Researcher: The target is the ATPase component of an ABC-type molybdate transport system from Echinicola.

Target sequence: MNKFTGHIKDINSSDQMSLVTIQLQGDVAIQSLVIDTPTTAPYLQKGSPIEVLFKETEVLIGTSVPKNWSIENNIAGHIVAIKPGKLLSRLRIETASGVLVALISTESLTSLALALDMAVVAAIKTNEVMLSPL

Starting minibinder sequence: SMQEYAEYLRHKKQVNQMIYDGYTKKEILDFIDSIENPKIREALTAEFLSDVVIYKDMGYGGPNDVYKNILQ

Co-folded model of the target and the binder:
């Protein structure tokens, strides 16, 4: 599981949901959709230290960010390791916030011609990002 | 419904938190079995067991891996 430590930068709430912006190290920000609000969850406050968690299977890898794209989380980095498998391959991506891990189809690895040292973007949907209070 | 999706998402995130906190496969399945909505139980059981298969196949579960207790 990918884990990054940061602090809550912004909270935008509607009904029983909040879109939370977390500031990570290295000028990287990530957004999480949570089924909580500041009134239901005490940890939802600006400045609160927080861990950000997301599964390796929920990370999309691209060579660039598309011009017209709906995924809010796009983290730039470069490939530092590849573990090929029959159907799935594991990538380690060095980012400004640390190492990020993705499990993608081996077919995608091949079709995108992904290789060591290649610049990539890791994309994660806000509903796949989890917050863990410190 | 939006309310059913919110319930699903809350439980899905709880399962993922339990994985991160080092709960066992049995403890997580017991949590999922306690969920009242049968559609949510079925969906989360299938998703969790799929993750177990995937992470085991990819060689996860070393002594310092958060997935170790679900892959034993």
């Amino acid at each position: 599981m990918n884990k990054f430590t940061g602090h809550i930068k912004d909270i935008n709430s509607s009904d029983q949901m909040s879109l939370v912006t977390i500031q990570l190290q290295g000028d990287v920000a990530i957004q999480s959709l949570v089924i909580d609000t500041p009134t239901t969850a005490p940890y939802l406050q600006k400045g609160s230290p927080i861990e950000v968690l997301f599964k390796e299977t929920e990370v999309l890898i691209g060579t660039s960010v598309p011009k017209n794209w709906s995924i809010e989380n796009n983290i730039a980095g470069h490939i530092v390791a590849i573990k090929p498998g029959k159907l799935l391959s594991r990538l380690r991506i060095e980012t400004a916030s640390g190492v990020l891990v993705a499990l993608i189809s081996t077919e995608s690895l091949t079709s995108l011609a992904l290789a060591l040292d290649m610049a990539v973007v890791a994309a994660i949907k806000t509903n796949e990002v989890m917050l863990s209070p410190l | 419904s939006m309310q059913e999706y919110a319930e699903y998402l809350r439980h899905k995130k709880q399962v993922n938190q339990m994985i991160y906190d080092g709960y066992t496969k049995k403890e997580i399945l017991d949590f999922i079995d306690s969920i009242e909505n049968p559609k949510i139980r079925e969906a989360l059981t299938a998703e969790f067991l799929s993750d177990v298969v995937i992470y085991k196949d990819m060689g996860y579960g070393g002594p310092n891996d958060v997935y170790k207790n679900i892959l034993q």

Modeller: All structures and outcomes here are computational predictions, not measurements.

Researcher: The first trial is Tyr55Phe, in binder helix 3. The tyrosine touches target Glu56 and Leu103, hydrogen bonding to the glutamate's side chain and backbone. Is the variant predicted to be a poorer binder than its parent, the starting design?

Modeller: No, it is a better predicted binder and becomes the parent. Phenylalanine loses the hydrogen bonds but rests against target Glu56, Thr57 and Leu103. The site seems to suit a ring without a hydroxyl, which is costly to remove from water.

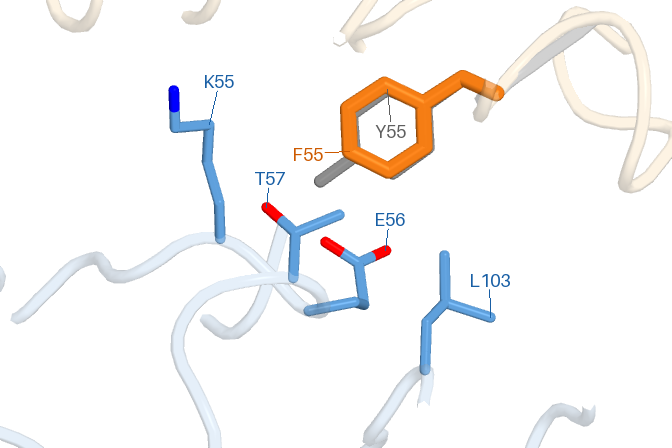
Tyr55Phe beside target Glu56, Thr57 and Leu103, with the old side chain gray, the new one orange and target residues blue. Each close-up shows one of several predicted models, with close polar atoms joined by dashes; the text counts only contacts that most of the models share.

Researcher: In binder helix 1, Gln3 hydrogen bonds to target Gln16, Leu9 touches target Ile35 and Asn127, and Lys12 forms a salt bridge with target Glu128. What does Gln3Glu+Leu9Ala+Lys12Gln do to predicted affinity?

Modeller: It reduces it. Of those contacts, only position 9's with Ile35 remains. Binder Ala6 also leaves Ile35, and binder Lys13 loses its hydrogen bonds to the target backbone. This stretch of helix apparently loosens, though no single mutation can be blamed.

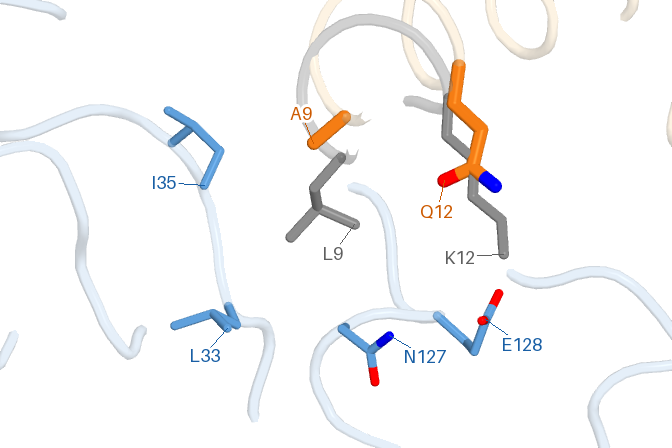
Leu9Ala+Lys12Gln near target Leu33, Ile35, Asn127 and Glu128.

Researcher: Binder Tyr20, in helix 1, lies against target Met1, Lys3 and Leu53 and hydrogen bonds to Glu51. Does modelled binding survive Tyr20Lys intact?

Modeller: No, it weakens. Lysine forms a salt bridge with target Glu51, touches Leu53 and hydrogen bonds to Ser132, but loses Met1 and Lys3. Binder Asn16 also stops packing against target Lys55. In this parent, the new polar contacts seem not to repay the lost packing.

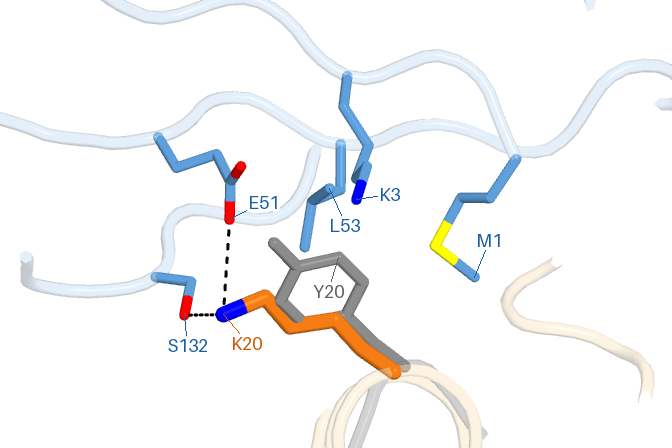
Tyr20Lys among target Met1, Lys3, Glu51, Leu53 and Ser132.

Researcher: Binder Leu9 touches target Ile35 and Asn127, Gln17 in helix 1 hydrogen bonds to target Ser132, and the binder's loop residue Tyr60 hydrogen bonds to target Glu56 while touching Arg90 and Leu103. Does Leu9Asn+Gln17His+Tyr60Arg bring about stronger predicted binding?

Modeller: No, predicted binding weakens greatly. The variant cannot be placed reliably, so contacts offer no explanation. Arginine near target Arg90 might be repelled, but that mutation is not isolated.

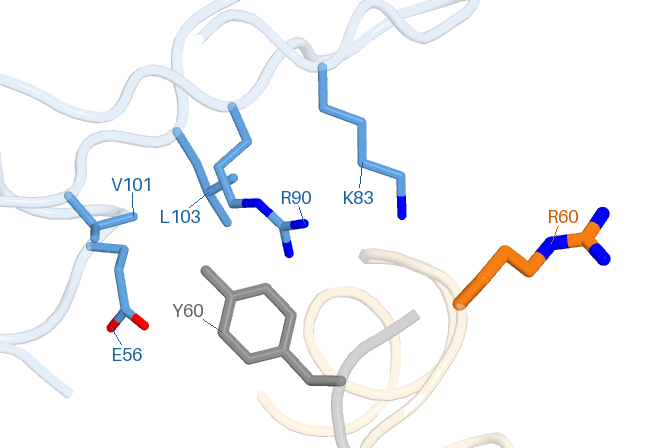
Tyr60Arg, overlaid on the parent's pose, near target Glu56, Lys83, Arg90 and Leu103.

Researcher: Explain briefly how Gln17Arg alone, replacing the glutamine bonded to target Ser132, changes computed binding.

Modeller: It leaves it about as is, so the parent stays. Arginine also hydrogen bonds to Ser132, and its charge appears to add nothing.

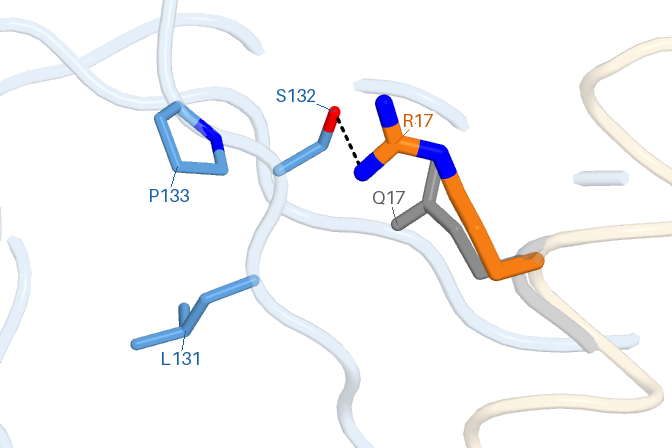
Gln17Arg beside target Leu131, Ser132 and Pro133.

Researcher: Gln17Met replaces that same partner of target Ser132. Is this variant a poorer predicted binder than the parent?

Modeller: No, it is predicted to bind better, and it is carried forward. Methionine gives up the hydrogen bond and settles against target Leu53. Nonpolar contact is probably worth more here than a bond that water can readily replace.

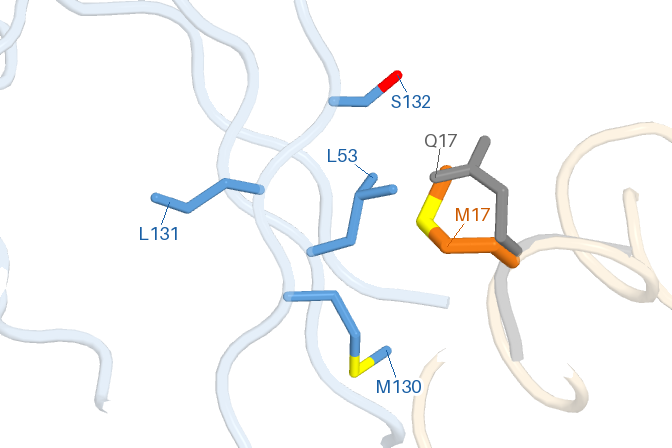
Gln17Met near target Leu53, Met130 and Ser132.

Researcher: Binder Phe55 rests against target Glu56, Thr57 and Leu103. What does Phe55Ser do to expected affinity?

Modeller: It reduces it sharply. Serine makes no lasting contact, binder Met58 loses target Ser89, and binder Tyr67 no longer packs against target Met1 and Glu56. The ring likely both fills space and supports its neighbours.

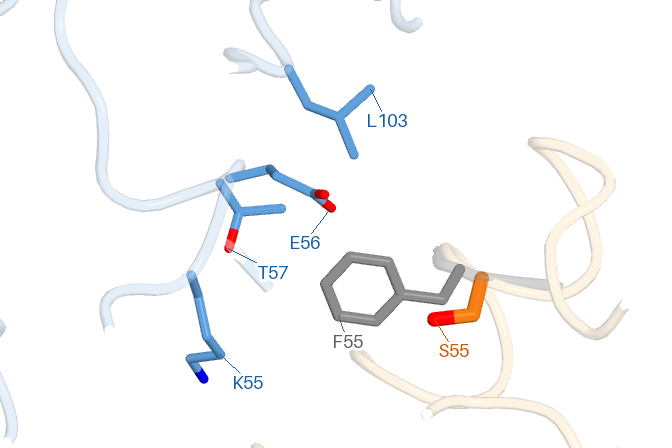
Phe55Ser beside target Glu56, Thr57 and Leu103.

Researcher: Binder Asn16, in helix 1, hydrogen bonds to target Lys55 and touches Met130, while binder Met17 meets target Leu53. Tyr67, in a binder loop, lies against target Met1 and Glu56 and hydrogen bonds to both. Does predicted binding survive Asn16Asp+Met17Val+Tyr67Val intact?

Modeller: No, it weakens severely, with no trustworthy arrangement from which to read contacts. Valine may be too short at either position, and it favors helices less than methionine does, but the three effects cannot be separated.

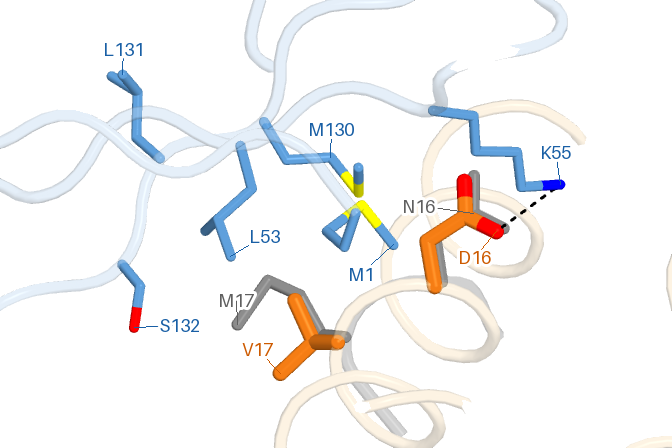
Asn16Asp+Met17Val near target Leu53, Lys55 and Met130.

Researcher: Binder Ala6, in helix 1, touches target Ile35. Binder Tyr60 and Tyr67 both bond to target Glu56, touching Arg90 and Met1 respectively. Does Ala6Thr+Tyr60Thr+Tyr67Asn bring about stronger modelled binding?

Modeller: No, modelled binding is far weaker. Thr6 adds target Gln16, but Thr60 has no stable partner and Asn67 only grazes Met1. Binder Phe55 loses its packing, although binder Ile54 gains target Thr57 and binder Met58 gains a backbone hydrogen bond to target Arg90. One or both tyrosines may keep helix 3 seated.

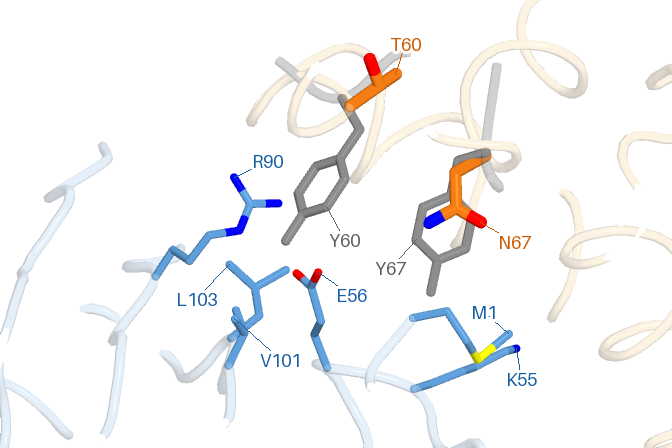
Tyr60Thr+Tyr67Asn near target Met1, Glu56, Arg90 and Leu103.

Researcher: Binder Ala6 touches target Ile35, Tyr8 on the same helix has no regular target partner, and Tyr20 meets target Met1, Lys3, Glu51 and Leu53. How does Ala6Met+Tyr8Glu+Tyr20Lys change predicted binding?

Modeller: It boosts it, giving a new parent. Met6 reaches the target's Gln16, Met17 and Ile35, while Glu8 stays uninvolved. Lys20 pairs with target Glu51, hydrogen bonds to Ser132 and touches Met1 and Leu53. Binder Glu47 gains a salt bridge to target Lys55, though it sits near the like charge of target Glu58.

Tyr20Lys alone hurts an earlier parent, so lysine cannot simply take the credit. The wider nonpolar contact of Met6 is a plausible contributor, or lysine may fit better alongside binder Met17.

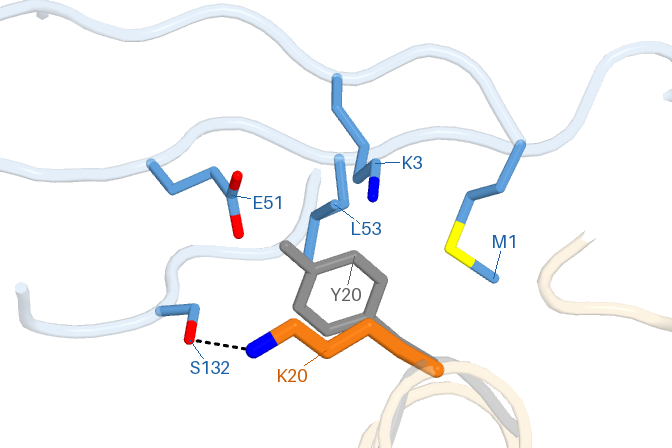
Tyr20Lys beside target Met1, Lys3, Glu51, Leu53 and Ser132.

Researcher: Binder Gln3 now just brushes target Gln16, Phe55 meets target Glu56, Thr57 and Leu103, and Tyr67 bonds to target Met1 and Glu56. Is Gln3Ala+Phe55Tyr+Tyr67Phe a poorer predicted binder than the parent?

Modeller: Yes, far poorer. Ala3 has no persistent contact, Tyr55 keeps only Leu103, and Phe67 only touches Met1. Binder Asn16 loses its bond to target Lys55, and binder Val66 leaves Met1. Together with the first trial, this suggests a hydroxyl is unhelpful at 55 and perhaps useful at 67, though Tyr67Phe is not isolated.

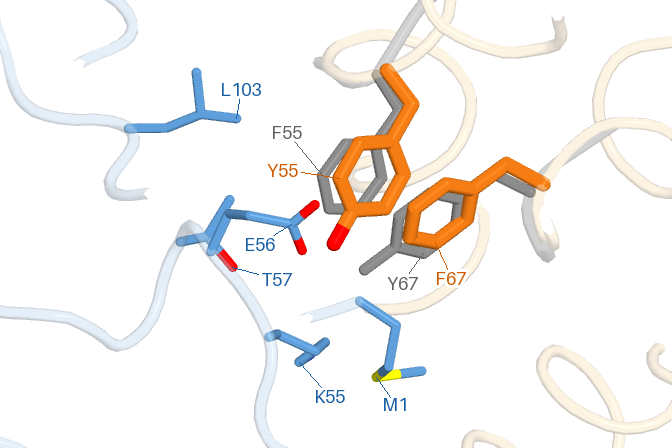
Phe55Tyr+Tyr67Phe near target Met1, Glu56, Thr57 and Leu103.

Researcher: Binder Met58, in helix 3, nestles among target Leu88, Ser89, Arg90 and Leu103, its backbone hydrogen bonding to target Lys83. Binder loop residues Val66 and Tyr67 cover target Met1, with Tyr67 also holding Glu56. What does Met58Lys+Val66Ala+Tyr67Arg do to computed affinity?

Modeller: It reduces it greatly, and the placement is too uncertain to assign contacts. Added positive charge near target Lys83 and Arg90, or lost packing around Met1, could be responsible.

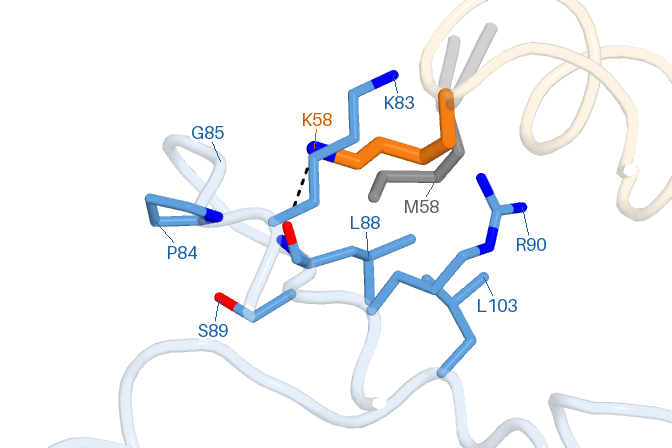
Met58Lys among target Lys83, Leu88, Ser89, Arg90 and Leu103.

Researcher: Binder Met17 now lies against target Leu53 and Ser132. Does predicted binding survive Met17Arg intact?

Modeller: No, it weakens. Arginine loses Leu53 and merely skims target Met130 through Pro133. Arginine roughly matches glutamine in the earlier trial and methionine beats both, which supports a preference for nonpolar contact with Leu53.

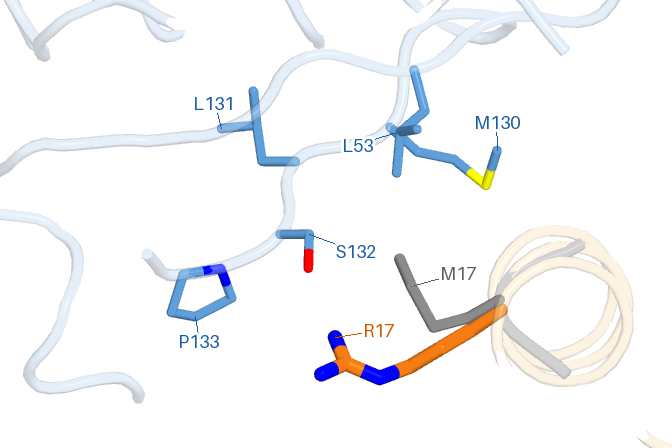
Met17Arg near target Leu53 and Met130 through Pro133.

Researcher: Binder Gln3 has only a glancing contact with target Gln16. Does Gln3Glu alone bring about stronger predicted binding?

Modeller: No, it roughly matches the parent, which is kept. Glutamate finds no steady partner, so this position seems to matter little. That points toward the mutations at 9 and 12 in the second trial, although the parent differs.

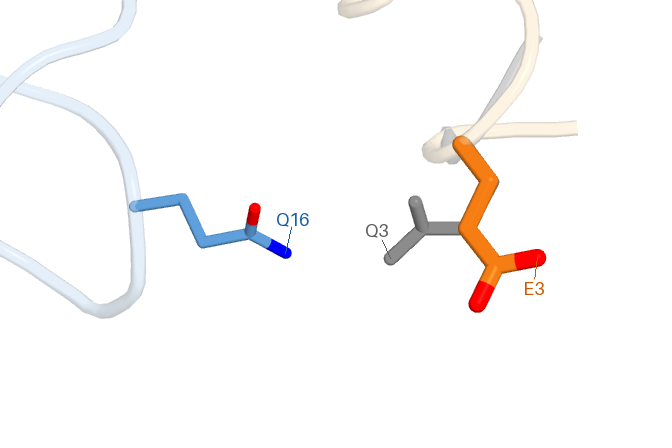
Gln3Glu beside target Gln16.

Researcher: Binder Ser50, in helix 3, has no consistent contact with the target. How does Ser50Ala change modelled binding?

Modeller: It leaves it essentially unchanged, and the mutation is not kept. Alanine does not engage the target either, which probably explains the indifference.

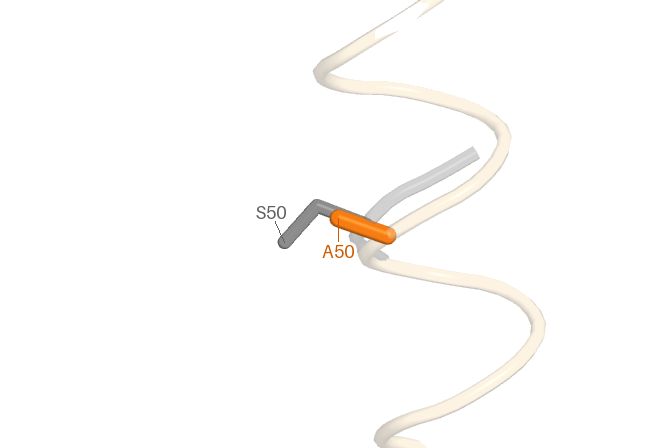
Ser50Ala, with no target residue close enough to draw.

Researcher: Met58Leu replaces the binder residue that touches target Leu88, Ser89, Arg90 and Leu103 and bonds to Lys83. Is this variant a poorer predicted binder?

Modeller: Yes, a poorer one. Leucine retains only Leu103, and binder Phe55 loses target Glu56. Being nonpolar is apparently not enough, and methionine's longer, unbranched chain may follow this surface better.

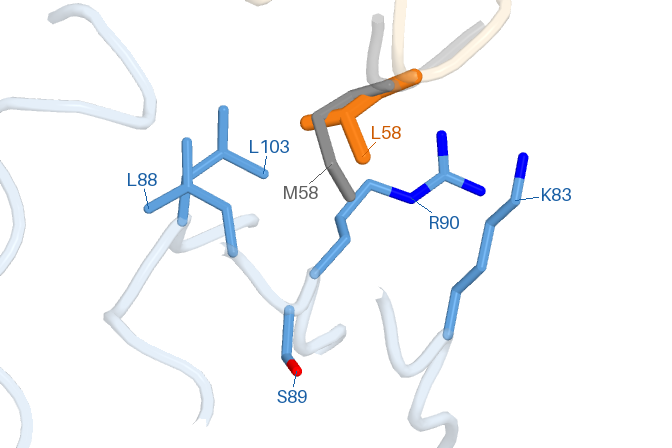
Met58Leu among target Lys83, Leu88, Ser89, Arg90 and Leu103.

Researcher: Which design is best overall?

Modeller: The one carrying Ala6Met+Tyr8Glu+Gln17Met+Tyr20Lys+Tyr55Phe. It is predicted to bind far better than the start, with a confidently modelled interface.

Its sequence is: SMQEYMEELRHKKQVNMMIKDGYTKKEILDFIDSIENPKIREALTAEFLSDVVIFKDMGYGGPNDVYKNILQ

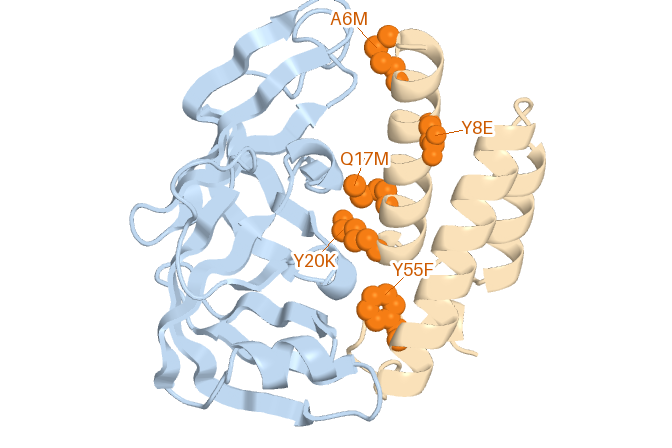
The final complex, with the target pale blue, the binder pale orange and side chains that differ from the start as orange spheres.

Researcher: What does this target want from a binder?

Modeller: The predictions most clearly favor phenylalanine at binder position 55, against target Glu56, Thr57 and Leu103, and flexible, nonpolar methionines at 17, against target Leu53, and at 58, beside target Leu88 and Leu103. Single mutations support each.

Combined mutations give less direct support for binder tyrosines at 60 and 67 bonding to target Glu56, sizeable nonpolar residues at 6 and 9 over target Ile35, and lysine at 12 facing target Glu128. Position 20 engages target Glu51 and Leu53 as tyrosine or lysine, but lysine appears in an improvement only with other changes. The final model also has binder Lys13 bonding to the target backbone, and binder Asn16, Glu47 and Asp51 around target Lys55.

The predictions disfavor serine or tyrosine at 55, leucine at 58, glutamine or arginine in place of methionine at 17, and the combinations that replace Tyr60 or Tyr67. They offer little reward for small changes at 3 and 50, which hardly meet the target.